Target, a DUF2442 domain-containing protein from Actinomycetes: MNRRDARFTAGPYDGKFLVAEEDASGSIAALVCDGRPGALETIADFWFADLRELEIGVTEDGWNVEWLPSGSLGTPR

Starting binder, a nanobody (VHH): QVQLQESGGGLVQAGGSLRLSCKASGITLSDYITTWYRQAPGKERELVALITTGGRTSTVDSVKGRFTISRDNVQNTVYLEMNNLKPEDTAVYYCNAYDNRLNQDYWGQGTQVTVSS

Backbone model:
């Protein structure tokens, strides 16, 4: 399963989390989450064509994130 | 000098529509994450919608399907189109522009939206 976890370190989502997971079609649902690891609630989402576009797009969209070990944040609601 | 000027607020009946504008001078909004926040009396300021430097948008669940954020790079203006307004949308709406390279932001003075039942 292709997944990326991150924490926002600045900006409008500072202190919130990103959980991005590849769906069956190969696209990425990138969920912005509030709460804490293991008890996250989705508050917004973004779409990317694949994981490479996610990584490039996060940078090009002006976000500051710290990438975390995949799966460390649990499954958001 | 950098200025963000909100406009388009006012009094509207429930179910009505408004379009807010955030016009910038002194900066180019496509270099910024632009966010609409709102603050109702006695409540904390909350994020409503944003548009990234790359043009991706998001809205919070309470306004999803009703509010749309967009940017006109020629006019250097970000809009918040609000449809099917509800009394709980009543608040002062603020525009914020955030520069991730400098970790710096700018705020407008706000525009009042009042939705009557």
């Amino acid at each position: 399963m292709n997944r990326r976890d991150a924490r926002f370190t600045a900006g409008p989502y500072d202190g919130k989390f990103l959980v991005a997971e590849e769906d069956a079609s190969g696209s990425i649902a990138a969920l912005v989450c509030d709460g804490r690891p293991g008890a996250l609630e989705t508050i917004a989402d973004f779409w990317f064509a694949d994981l490479r576009e996610l990584e490039i797009g996060v940078t090009e969209d002006g976000w500051n994130v710290e990438w975390l070990p995949s799966g460390s944040l649990g499954t958001p609601r | 000098q950098v200025q963000l000027q909100e406009s388009g607020g006012g009094l509207v009946q429930a179910g009505g529509s408004l379009r807010l504008s955030c016009k910038a001078s002194g900066i180019t909004l496509s270099d910024y994450i632009t966010t609409w926040y709102r603050q109702a009396p006695g409540k904390e300021r909350e994020l409503v919608a944003l548009i990234t430097t790359g043009g991706r948008t998001s809205t919070v669940d309470s306004v999803k399907g009703r509010f749309t954020i967009s940017r006109d790079n020629v006019q250097n203006t970000v809009y918040l189109e609000m449809n099917n307004l509800k009394p709980e949308d009543t608040a002062v709406y603020y525009c914020n522009a955030y520069d991730n390279r400098l970790n710096q932001d700018y705020w407008g003075q706000g525009t009042q939206v009042t939705v009557s039942s």

Numbering runs sequentially along each chain and follows no antibody scheme. All structures and outcomes are computed, with no experimental confirmation.

The site on the target combines a loop at A10–Y13, a strand around F46 and F48, and an acidic helical stretch at E60 and D61 that leads into a loop at G62–N64. The starting binder covers the target's P12, Y13 and W63 with I33 (CDR1), L47 (framework) and L50 (CDR2). Its CDR2 surrounds the target's D61, while its CDR3 reaches both loops. Mutations always refer to the binder, and the baseline is the best design so far.

## Candidate 1

The L50Y, T57N, N103Q variant is predicted to engage the target far less strongly than the baseline, and yields no reliable pose. The binder's L50 normally nestles against the target's P12, Y13 and W63, while T57 and N103 only graze the site. A bulkier, more polar tyrosine may not fit that hydrophobic patch, though it is not tested alone.

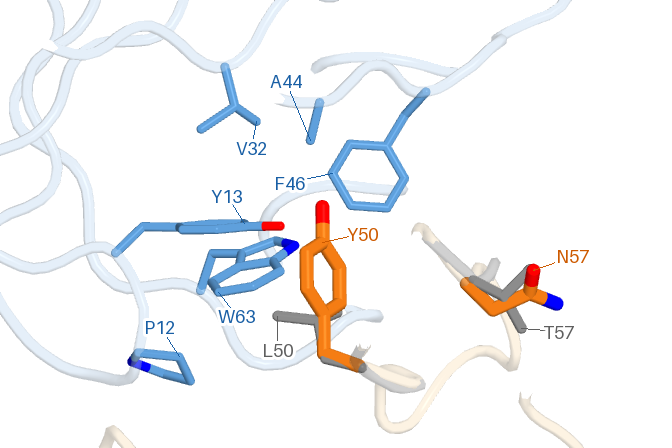
L50Y and T57N overlaid on the baseline pose near target P12, Y13, F46 and W63, with old side chains gray, new ones orange and target residues blue. In every panel, a dashed line is a polar contact in that particular model; the description keeps to bonds found in a majority of the models.

## Candidate 2

If the binder takes on T35A and T53D, its modelled engagement is severely impaired, with no dependable pose. In CDR1, T35 only brushes the target's P12, but T53 in CDR2 hydrogen-bonds to the backbone of target E60 and D61. An aspartate beside these acidic residues plausibly meets repulsion.

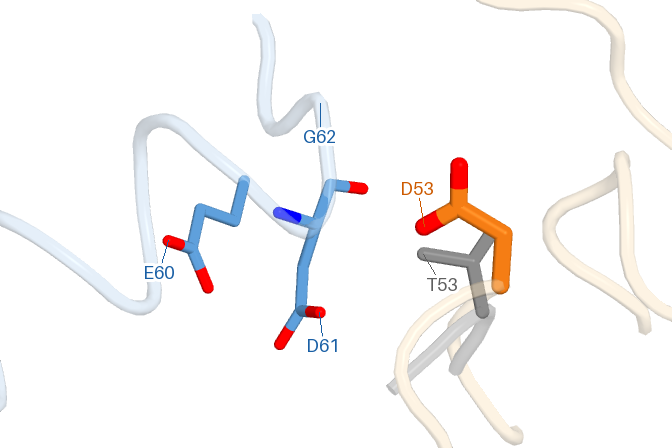
T53D beside target E60, D61 and G62.

## Candidate 3

For T35M with G54R, predicted binding is far lower, and the complex is uncertain. The binder's G54 normally hydrogen-bonds through its backbone to target D61. Arginine should complement that acidic surface, but its bulk, or methionine's near target P12, may be hard to accommodate.

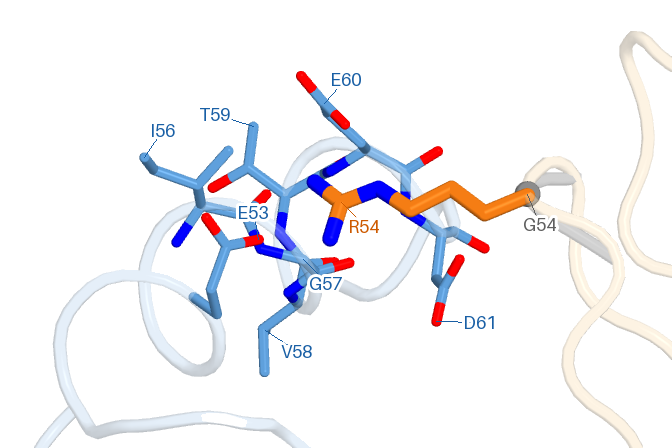
G54R overlaid on the baseline pose near target E53, G57, E60 and D61.

## Candidate 4

The I33T, L50R, R56K variant is predicted to engage far less strongly than the baseline and finds no convincing pose. The binder trades hydrophobic I33 and L50, both against target P12 and W63, for polar or charged residues. It also gives up R56, which lies on target F46 and F48 and forms a salt bridge with D61. Any of these could matter.

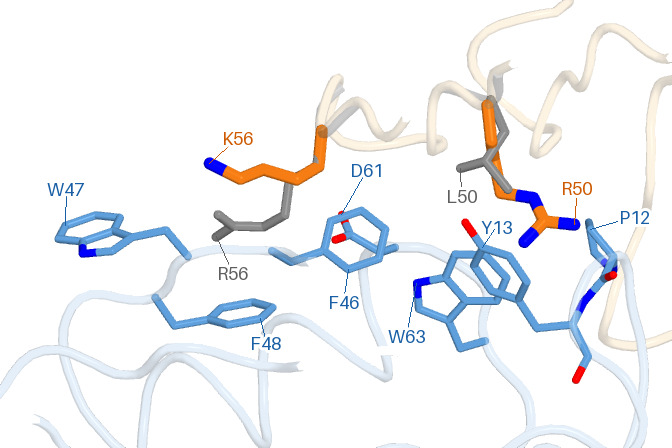
R56K and L50R overlaid on the baseline pose near target P12, Y13, F46, F48, D61 and W63.

## Candidate 5

If the binder takes on I33V and Y98F, its predicted engagement is impaired. The shorter V33 still touches target P12 and G62 but no longer reaches W63. In CDR3, F98 preserves the tyrosine's packing on target A10, G11 and P12, while the binder's N100 loses its hydrogen bond to the target's G62 backbone. These losses may explain the decline.

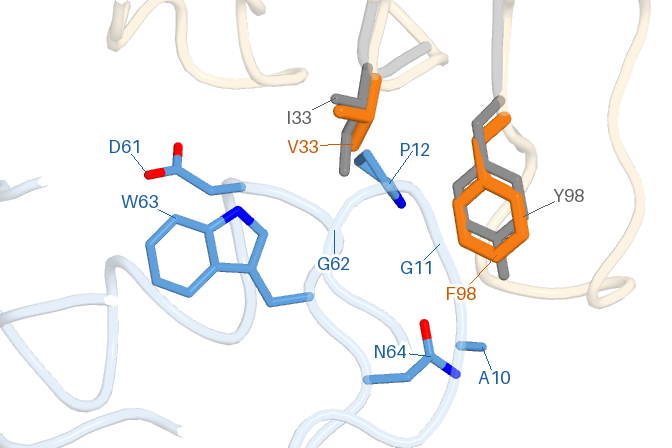
Y98F and I33V with target A10, G11, P12, G62 and W63.

## Candidate 6

For T53P with N100G, predicted binding is far higher, and this becomes the baseline. The binder's P53 packs on target D61 without threonine's hydrogen bonds, and G100 keeps only the backbone hydrogen bond to target N64. The binder also loses R56's salt bridge and I33's packing on target P12 and G62. The contacts do not explain the gain; proline may stiffen CDR2 in a useful shape.

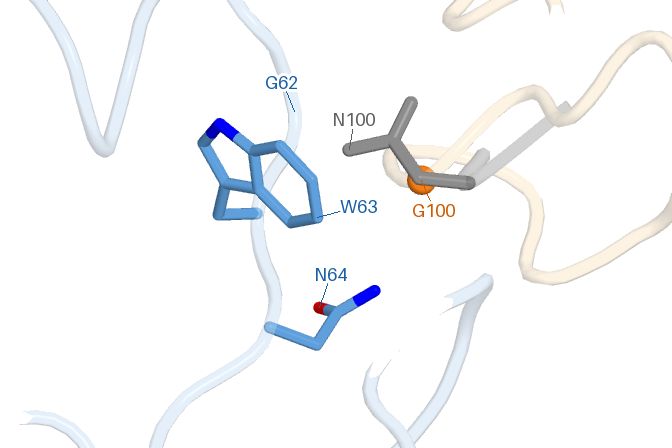
N100G beside target G62, W63 and N64.

## Candidate 7

The T52V, Y98R variant is predicted to engage far less strongly than the baseline. The binder's V52 still packs on target D61 and W63 but lacks the hydroxyl that bonded to D61. R98 touches only target G11, whereas tyrosine covered A10–P12 and hydrogen-bonded to N64. Both losses probably hurt, despite new contacts from the binder's I33 and S58.

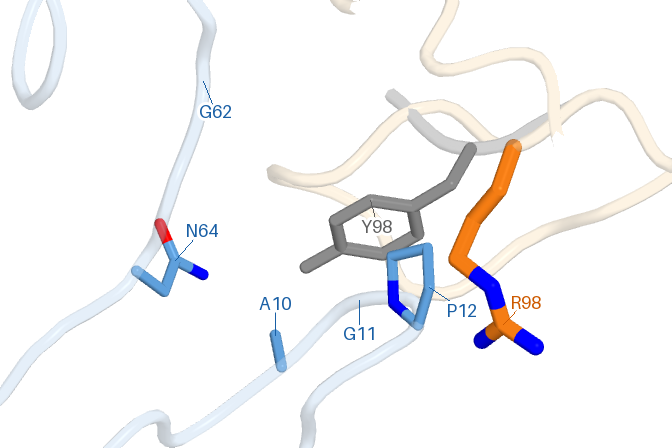
Y98R near target A10, G11, P12 and N64.

## Candidate 8

If the binder takes on T52R and Y98K, its modelled engagement is severely impaired, leaving no trustworthy pose. Arginine may be too long for threonine's place against target D61 and W63, and lysine offers no flat ring to the target's A10–P12 loop.

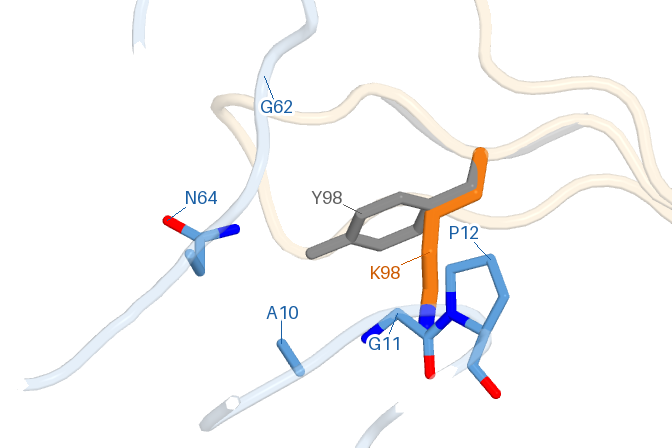
Y98K overlaid on the baseline pose near target A10, G11, P12 and N64.

## Candidate 9

For I33M, R56K and Y98S together, predicted binding is far lower, and no reliable complex forms. The binder's I33 had rested on target W63, R56 on F46 and F48, and Y98 on A10–P12. Lysine lacks arginine's flat guanidinium group and serine has no ring, so packing plausibly suffers in several places.

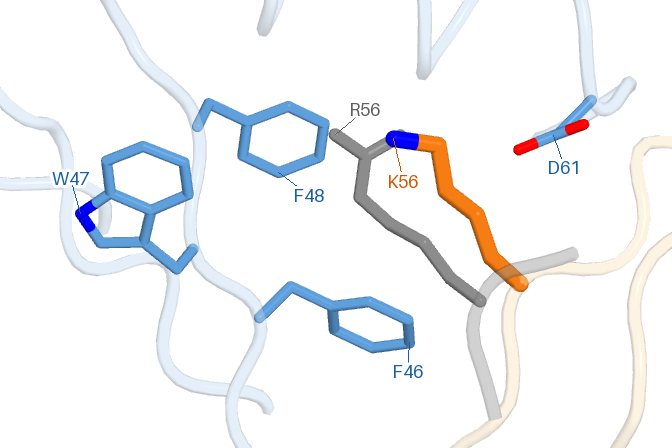
R56K beside target F46, W47, F48 and D61.

## Candidate 10

The I33T, T52L, P53R variant is predicted to engage far less strongly than the baseline. The binder's L52 reaches target F46 and R53 bonds to the E60 backbone, but position 52 loses its hydrogen bond to target D61. Neither T33 nor L50 now packs on target W63, and the binder's S58 no longer bonds to Y13. The additions apparently cannot offset these losses.

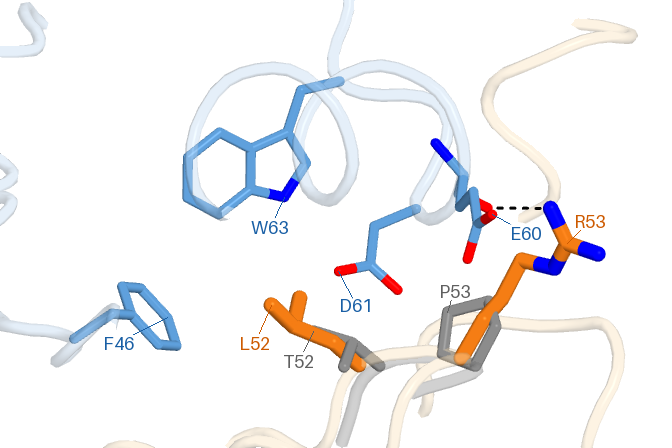
T52L and P53R with target F46, E60, D61 and W63.

## Candidate 11

If the binder takes on T35I, P53S and R101Y, its predicted engagement is impaired. Each adds contact: I35 packs on target P12, S53 hydrogen-bonds to D61, and Y101 in CDR3 bonds to the backbone of T59 and E60. However, the binder's L47 leaves target P12 and Y13, and S58 loses its bond to Y13. That shift, or the loss of proline's rigidity, may outweigh the gains.

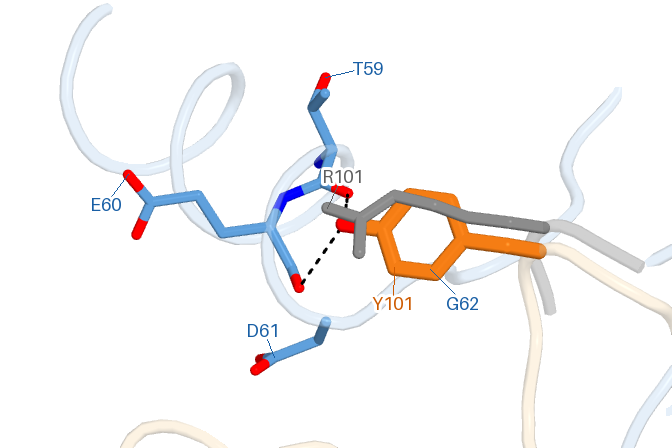
R101Y near target T59, E60, D61 and G62.

## Candidate 12

For T28I, S58P and Y98W together, predicted binding is higher, and all are carried into the new baseline. The binder's W98 covers target A10–P12 with a broader ring, giving up the hydrogen bond to N64. P58 stays on target F46 but loses serine's bond to Y13, and I28 makes no lasting contact.

The binder's T59 and framework D61 now form backbone hydrogen bonds with target D45 and I43, respectively. Its R56 trades a bond to the target's W47 backbone for a salt bridge with target D61. Proline may set up the backbone pairing, though no mutation is isolated.

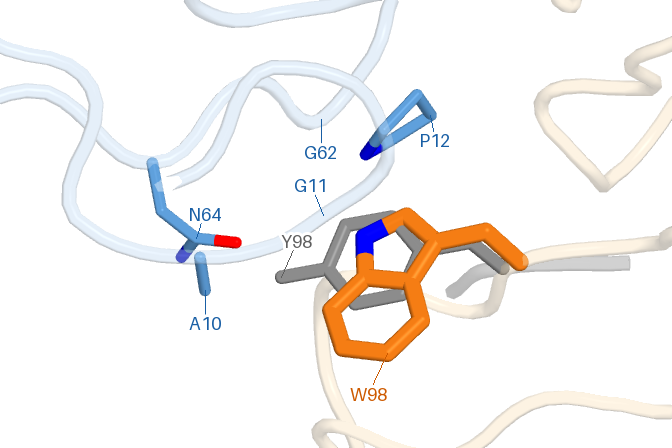
Y98W beside target A10, G11, P12 and N64.

## Candidate 13

The T52N, R56K, T59I variant is predicted to engage far less strongly than the baseline, with no settled pose. The binder's T59 meets target D45 through backbone atoms, which isoleucine retains. Suspicion therefore falls more on replacing T52 and R56, whose side chains both hold target D61.

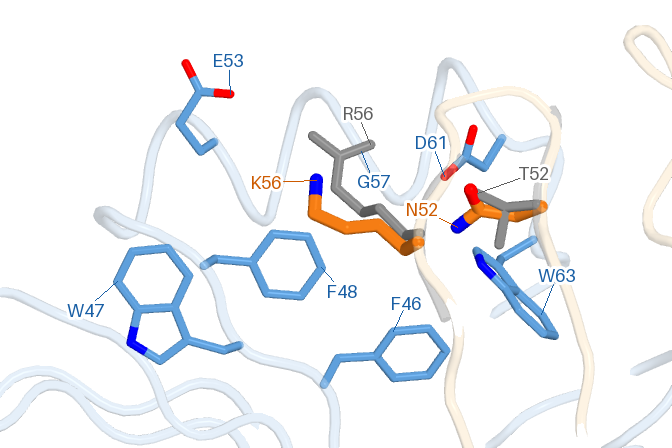
R56K and T52N overlaid on the baseline pose near target F46, F48, E53, D61 and W63.

## Candidate 14

If the binder takes on G100P and N103L, its predicted engagement is enhanced, and the baseline adopts both. Where glycine now only skimmed the target, P100 packs on target G62 and forms a backbone hydrogen bond with N64. L103 merely brushes target A10 and N64. The binder's R56 gains a salt bridge with target E60, while L47 leaves P12. A firmer CDR3 may contribute.

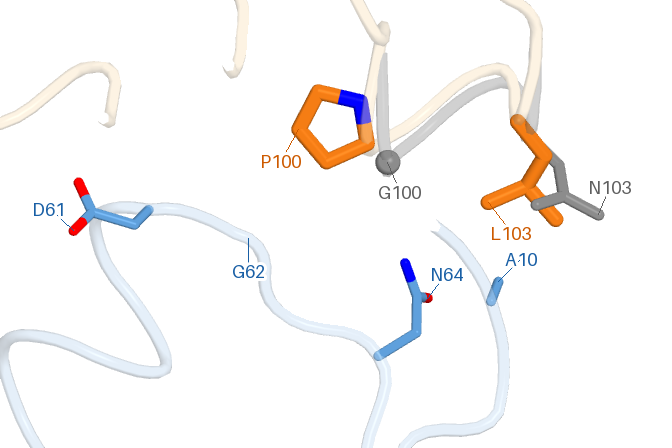
G100P and N103L with target A10, D61, G62 and N64.

## Candidate 15

For G54N with P100G, predicted binding is about steady, and the baseline stays. The binder's N54 adds hydrogen bonds to target E60 and D61, while G100 keeps the bond to N64 but stops packing on G62. The binder's R56 swaps target E60 for E53. A gain and a loss may cancel, or both mutations may matter little.

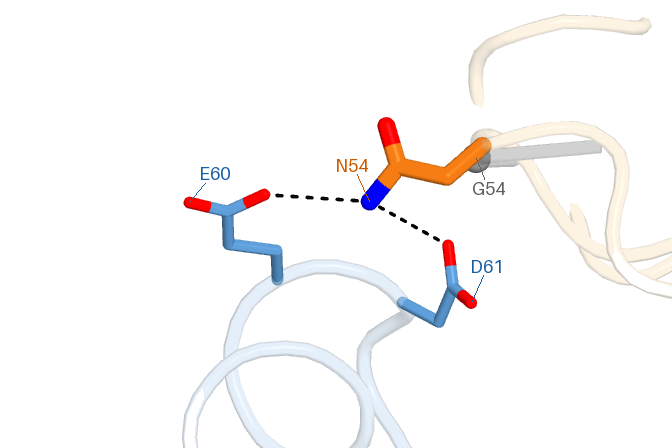
G54N beside target E60 and D61.

## Candidate 16

The R101G, L103P variant is predicted to engage far less strongly than the baseline. The binder's R101 only grazed target T59, E60 and G62, and L103 was similarly peripheral; neither replacement keeps a steady contact. Such slight contacts do not explain the drop. CDR3 may change shape, or miss a positive charge near the acidic helix.

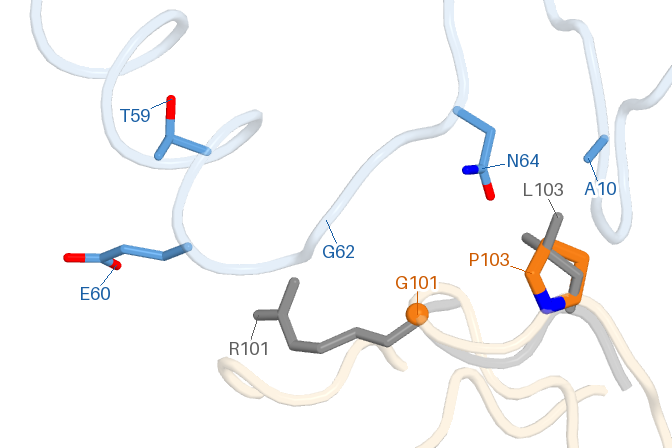
R101G and L103P near target A10, T59, E60, G62 and N64.

## Candidate 17

If the binder takes on R56K and W98T, its modelled engagement is severely impaired, and the pose becomes unreliable. Threonine is probably too small to cover target A10–P12. Lysine keeps the charge but may not match arginine's combination of packing on target F46 and F48 and bridging to E60 and D61.

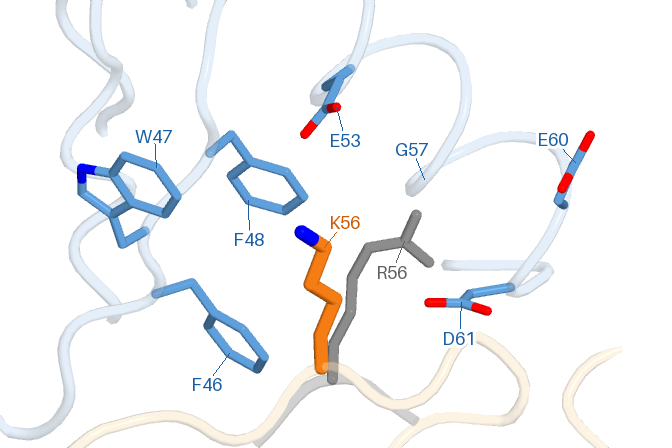
R56K near target F46, F48, E60 and D61.

## Candidate 18

For P58I with R101N, predicted binding is far lower. The binder's I58 touches more of the target, adding Y13 and A44 to F46, yet the backbone pairing with target D45 and I43 disappears. The binder's R56 loses its bridge to target E60, and N101 makes no steady contact. This fits a role for proline in aligning the backbone, though losing R101 may also count.

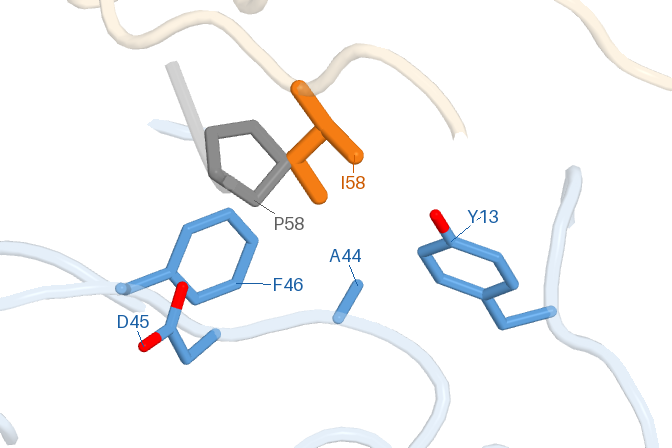
P58I with target Y13, A44, D45 and F46.

## The resulting design

Candidate 14 is the best overall, with a confidently modelled interface and far stronger predicted binding than the starting binder. It carries T28I, T53P, S58P, Y98W, N100P and N103L.

Final sequence: QVQLQESGGGLVQAGGSLRLSCKASGIILSDYITTWYRQAPGKERELVALITPGGRTPTVDSVKGRFTISRDNVQNTVYLEMNNLKPEDTAVYYCNAWDPRLLQDYWGQGTQVTVSS

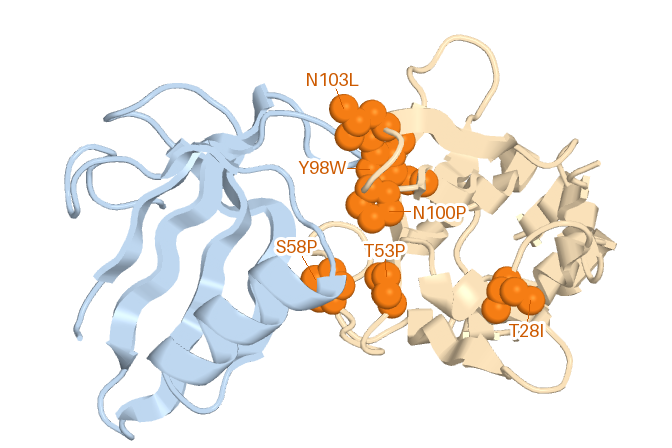
The final complex, with the target pale blue, the binder pale orange and side chains that differ from the start as orange spheres.

## What the target wants

The predictions favor hydrophobic binder residues at I33, L47 and L50 over the target's P12, Y13 and W63 patch, and a large aromatic at 98, tryptophan in the best design, against target A10–P12. Around target D61, they favor the small hydroxyl-bearing T52, glycine or possibly asparagine at 54, and R56, which combines aromatic packing with salt bridges. Binder prolines at 53, 58 and 100 accompany the improvements, perhaps by shaping the loops and supporting backbone pairing with target I43 and D45.

The predictions argue against lysine at binder position 56, replacing T52 or R101, small or charged residues at 98, and an acid at 53. Extra contacts seem to offer little when they displace existing packing or backbone bonds. Because the mutations come in groups, each of these preferences remains an inference.